Designing a minibinder against a mycobacterial serine/threonine protein kinase

We start from this 93-residue minibinder: RRRLRSYPARTRARRDGDRIVVRVTAGDWTVEIEALVELLEAGDGLHADPSYHSGDLRALVLEAVRRAYRRLLDDGEVEIDEEIEVDPRDRRR

Its target is a Mycobacterium serine/threonine protein kinase, or possibly one domain of it: MEGSLERVVCGQSSDPSGPSHAVFLLYATPNDVTRNFAHGAGVAGYSVASSCPGDQASPGTWGDSYRDQTAGLVECGTSAAGKPAVIWTDDDIRRLGIVEGNDIDTLYRWWRGNA

Predicted complex (target, then binder):
């Protein structure tokens, strides 16, 4: 993967409600992660939905509300093959995550419980 | 003290300069890693979903990658079929 230090591709999660496919990318800096969040989804053929389930923002932020601290960005969308997807960043560990599944509601719920 | 668990794993790896590509298959699970070699040397180097895999799968993949990396000191390819022992209680955050 261009610009990444590490790319890990996983198949079906052992959790039946989990992703059927996942990609994790490590970048050198938080800015690299954010840049690839903005470019990677569009360049990789993902389309971005205007919201995530429960009328949540897409793209939006996620994080720790205790300190009003953002952990990263998140968005919901669809892969080029038409599969629902959740794409997010984790700034502290410089990681971009992409997970795919068959149902956006189930996938987003999984993401919220596991991210 | 519990005994270590053993899992059959098939690993294919290729090294080209500073990068290595490793594909690990264990039963129905397949993980493919492309990484800078120096990243693997410095730490665990794996960022596969630390929250959605069982601890056994994560430990299995890390050991398989390390074994493949050790076999590829220079450019080349390797294919390894082996049993990998993992400690189901080997946890990190």

Plausible as they may be, all the structures and binding effects here are computed rather than measured. The binder's third strand lies alongside the target, with its T30, E32, E34 and L36 pairing backbone to backbone with target G11, V9, R7 and L5. Further along, a binder loop sets H47, D49, S51 and Y52 against a surface that includes target F24, L26 and W110. We compare each mutant with the parent sequence, meaning the best design so far.

1. Binder E32 pairs through its backbone with target V9. Can you tell me whether E32L affects binding? It seems to: predicted binding weakens greatly, and the mutant has no reliable placement on the target. Leucine can make the same backbone bond, so the loss of the acidic side chain is the likely cause.

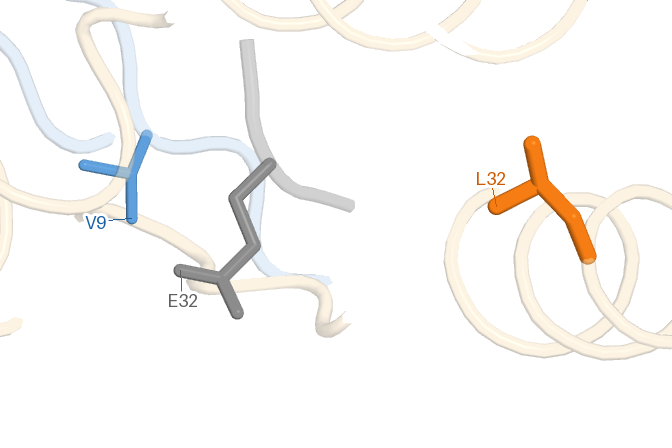
E32L overlaid on the earlier pose, with the old side chain gray, the new one orange and target V9 blue. Only one of the repeated predictions is pictured each time, with dashes for its possible hydrogen bonds; the description keeps to bonds found in a majority of the models.

2. Binder loop residue A48 only grazes target V8 and F24. What affinity change do we expect from A48L? None to speak of is predicted. Leucine rests against target V8, but the added nonpolar contact apparently earns little.

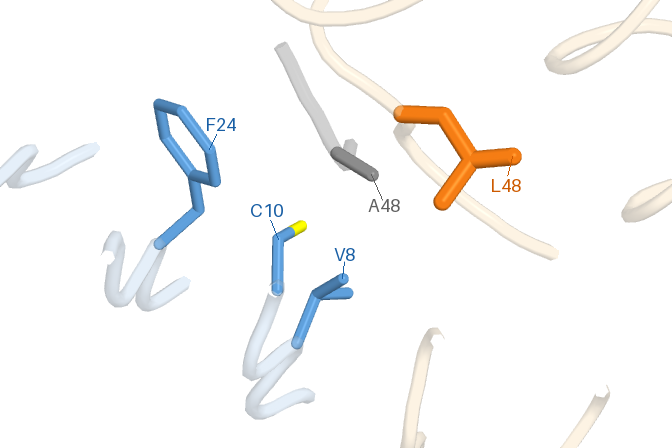
A48L beside target V8, C10 and F24.

3. L39, in the binder's first helix, leans on target L5. Is binding better after L39I, or not? It is predicted to be about the same. Isoleucine keeps target L5 and also reaches target E6, which suggests that either branched shape fits.

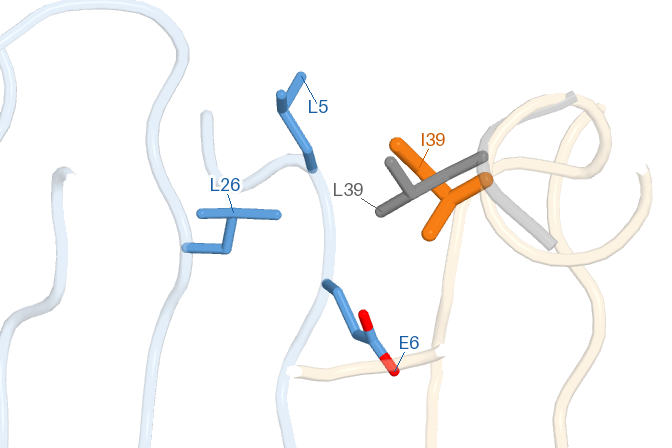
L39I with target L5, E6 and L26.

4. Binder D49, in the loop, lies against target F24. If we made D49E, would binding suffer? No, it is expected to hold steady. Glutamate meets target V8 and F24, and binder W29 picks up target S14. There seems to be room for a longer acid.

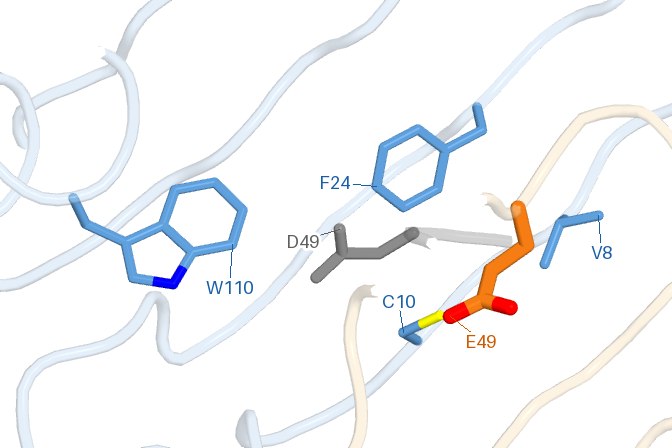
D49E with target V8, C10, F24 and W110.

5. Binder loop residue Y52 nestles among target C10, S13, A22, F24 and W110, and hydrogen-bonds to the backbone of target G11. How would Y52D change engagement? It leaves modelled engagement essentially unchanged. Aspartate merely brushes target S14, and the contacts do not explain why losing the ring costs so little.

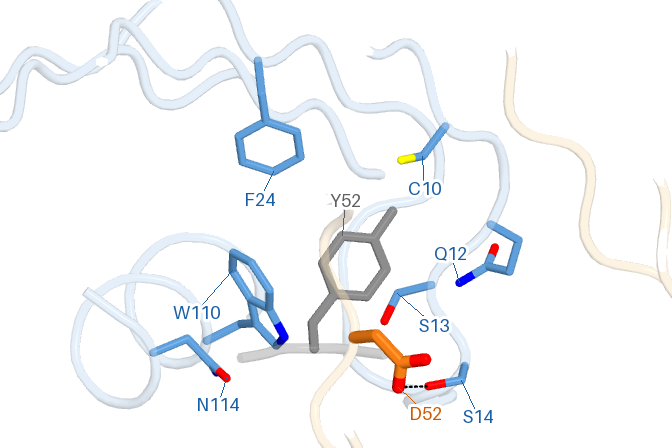
Y52D among target C10, S13, S14, F24 and W110.

6. L36, on the binder's pairing strand, both touches target L5 and bonds to its backbone. Does L36F affect binding? In the prediction, it doesn't appear to. Phenylalanine preserves both interactions and adds target M1, while binder Y52 settles against target G11. The site probably tolerates a larger hydrophobic group without rewarding it.

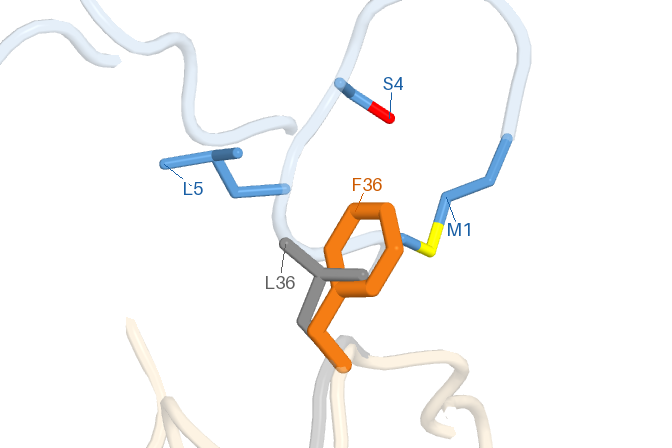
L36F near target M1, S4 and L5.

7. On that same strand, binder I33 contacts target V8, and L36 holds target L5. What happens to expected affinity with I33N+L36M? It falls steeply, and no dependable bound arrangement emerges. Putting polar asparagine against a valine is a plausible cause, though we cannot separate the two replacements.

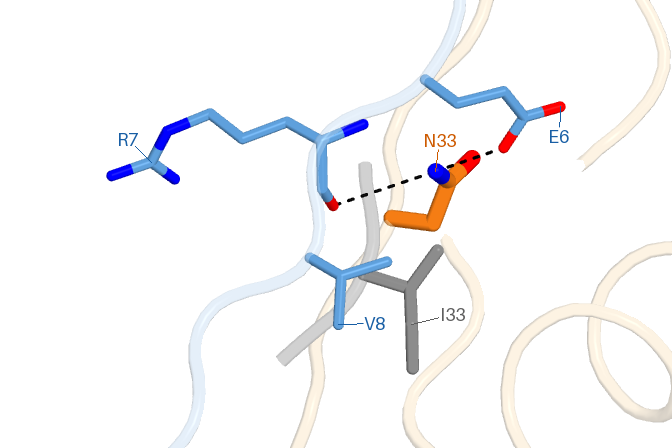
I33N with target E6, R7 and V8.

8. Binder P50, in the loop, just skims target R95. Is binding better after P50R, or not? Better, yes, by prediction, and this mutant becomes the parent sequence. Arginine finds no lasting partner on the target, although binder I33 now also reaches target E6. Any benefit is probably indirect, perhaps from freeing the loop of proline's constraint.

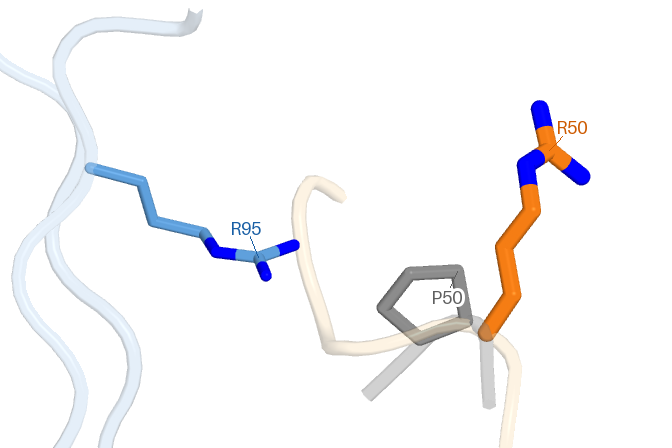
P50R and target R95.

9. Binder E32 pairs with target V9, and I33 now lies against target E6 and V8. If we made E32D+I33A, would binding suffer? Yes, predicted binding suffers badly. Aspartate keeps the backbone bond, but alanine scarcely reaches target R7 and V8, and binder H47 stops packing against target E6. Lost hydrophobic bulk may be responsible, though the shorter acid could contribute.

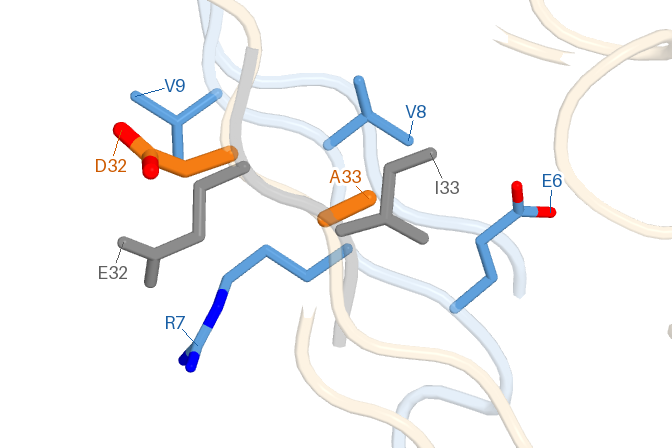
E32D+I33A along target E6, R7, V8 and V9.

10. Consider binder E32 alone again, with its backbone bond to target V9. How would E32R change engagement? It weakens modelled engagement. The bond survives, binder L39 gains target E6, and binder Y52 bonds to the backbone of target S13. However, the new arginine sits near target R7, so repulsion between positive charges is the likely cost.

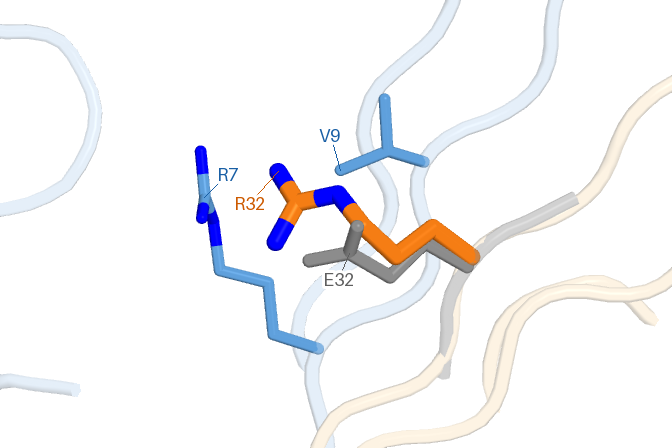
E32R beside target R7 and V9.

11. L57, in the binder's second helix, makes only glancing contact with target S14. Would you say L57R affects binding? It seems to: predicted binding weakens. Arginine lies against target S14 and bonds to the backbone of target Q12, and binder Y52 adds contacts with target G11 and S13. Yet binder H47 loses packing and a hydrogen bond with target E6, which may outweigh those gains.

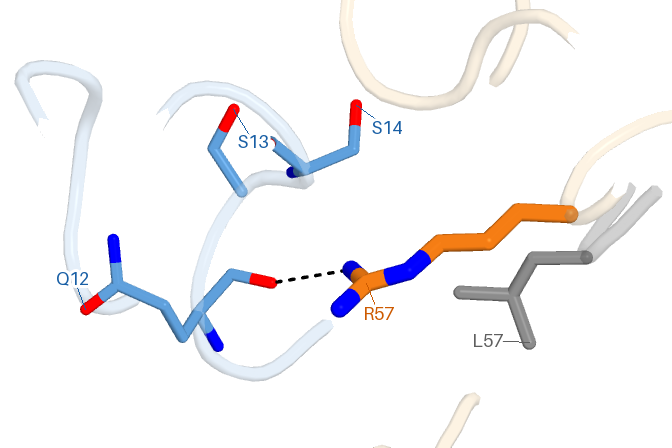
L57R with target Q12, S13 and S14.

12. Binder loop residue D44 hardly reaches target E6. What is the expected affinity change for D44G? A large decrease is predicted. Glycine makes no consistent target contact, so the contacts offer little explanation. Perhaps aspartate helps shape the loop, and glycine leaves it too flexible.

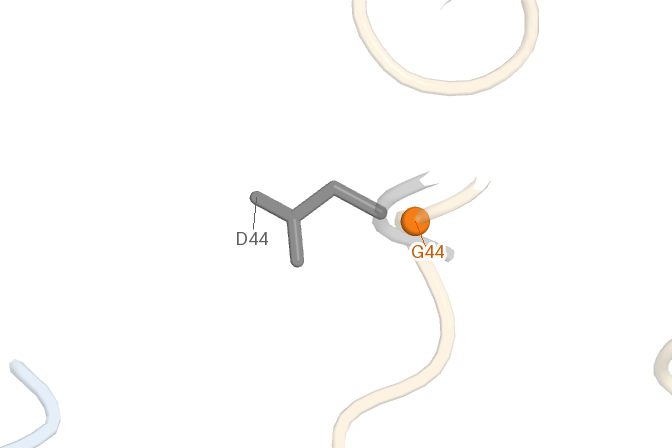
D44G, with no target residue near enough to draw.

13. Binder E32 pairs with target V9, while the backbone of binder loop residue S54 bonds to target S14. Is binding better after E32L+S54T, or not? It is predicted to be far worse, and the mutant cannot be placed with confidence. This echoes E32L alone, so it tells us little about threonine.

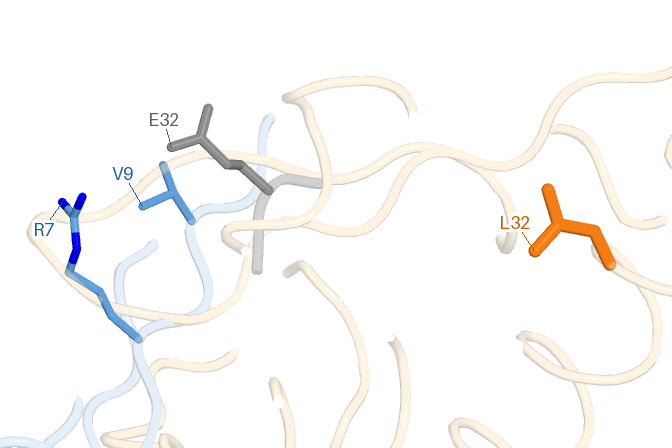
E32L overlaid on the earlier pose, with target R7 and V9.

14. Binder L39 touches target L5. Binder Y52 by now sits among target C10, P19, A22, F24, W110 and their neighbors, with hydrogen bonds to the surrounding target backbone. Would binding suffer with L39F+Y52R? Yes, severely, in the prediction. The binder shifts, phenylalanine contacts target L5 and L26, and arginine only grazes target N114. At target E6, binder L46 gains contact while binder H47 loses packing and a hydrogen bond. Either the added bulk or the swap of a ring for a positive charge could drive the shift.

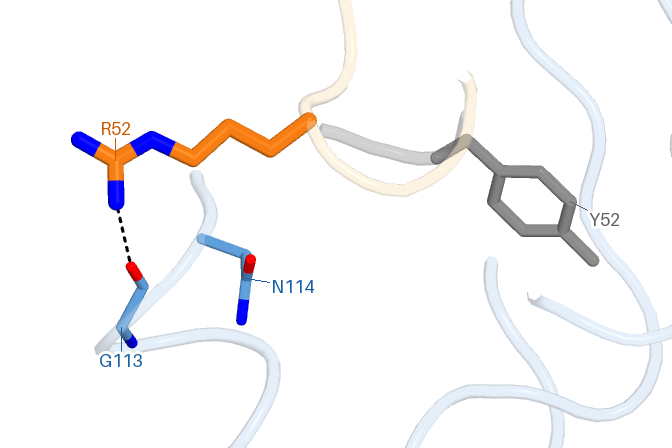
Y52R near target G113 and N114, with the old binder overlaid on the new pose.

15. In the binder loop, G45 brushes target E6 and H53 rests on target C10. How would G45Y+H53F change engagement? It strengthens modelled engagement, and this mutant becomes the parent sequence. Tyrosine still only brushes target E6, and phenylalanine stays on target C10. Binder A48 gains target V8 and the backbone of binder Y52 gains a bond to target S14, while binder H47 loses packing against target E6. A less polar ring may suit the cysteine, or replacing glycine may steady the loop, but neither replacement can claim the credit alone.

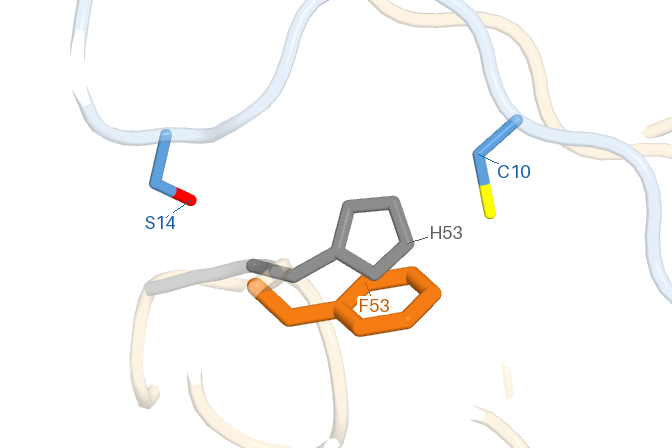
H53F beside target C10 and S14.

16. Binder D44 now has no persistent target contact, while H47, in the same loop, hydrogen-bonds to target E6 and lies against target L26. What affinity change should we expect from D44S+H47E? A large drop is predicted. Serine also lacks a steady partner, and glutamate only skims target R95. Binder L36 loses its packing against target L5, and binder A48 lets go of target V8 and R95. Glutamate may be repelled by target E6, but removing binder D44 was costly before, so both replacements could matter.

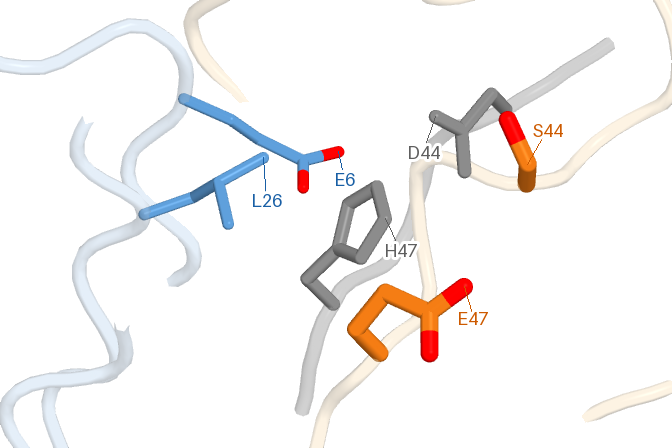
D44S+H47E with target E6 and L26.

The best design overall carries G45Y+P50R+H53F and is predicted to bind far better than the start, with a confidently modelled interface: RRRLRSYPARTRARRDGDRIVVRVTAGDWTVEIEALVELLEAGDYLHADRSYFSGDLRALVLEAVRRAYRRLLDDGEVEIDEEIEVDPRDRRR

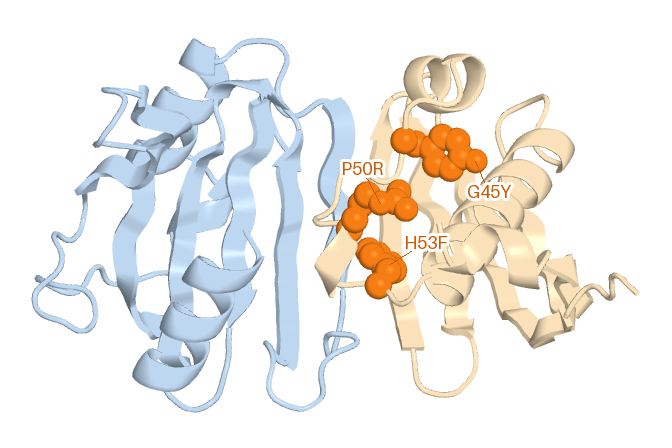
The whole final complex, with the target pale blue, the binder pale orange and side chains that differ from the start as orange spheres.

So what does this target want? The predictions favor a binder strand whose positions 32, 34 and 36 pair with the backbone of target V9, R7 and L5. They favor glutamates near target R7, with binder E32 retained and binder E34 forming a salt bridge to it. Hydrophobic side chains suit binder positions 33, 36 and 39, with some latitude in shape at the last two.

In the binder loop, the predictions favor keeping D44, keeping H47 bonded to target E6, and having arginine rather than proline at 50, along with Y45 and F53 as a pair. Binder Y52 fills the site around target F24 and W110, though its neutral exchange for aspartate in the starting design warns us against calling it essential. They argue against leucine or arginine at binder position 32, glycine at 44 and arginine at 57. Less certainly, since these came only with other replacements, they also disfavor a small or polar residue at 33, an acid at 47, and phenylalanine at 39 together with arginine at 52.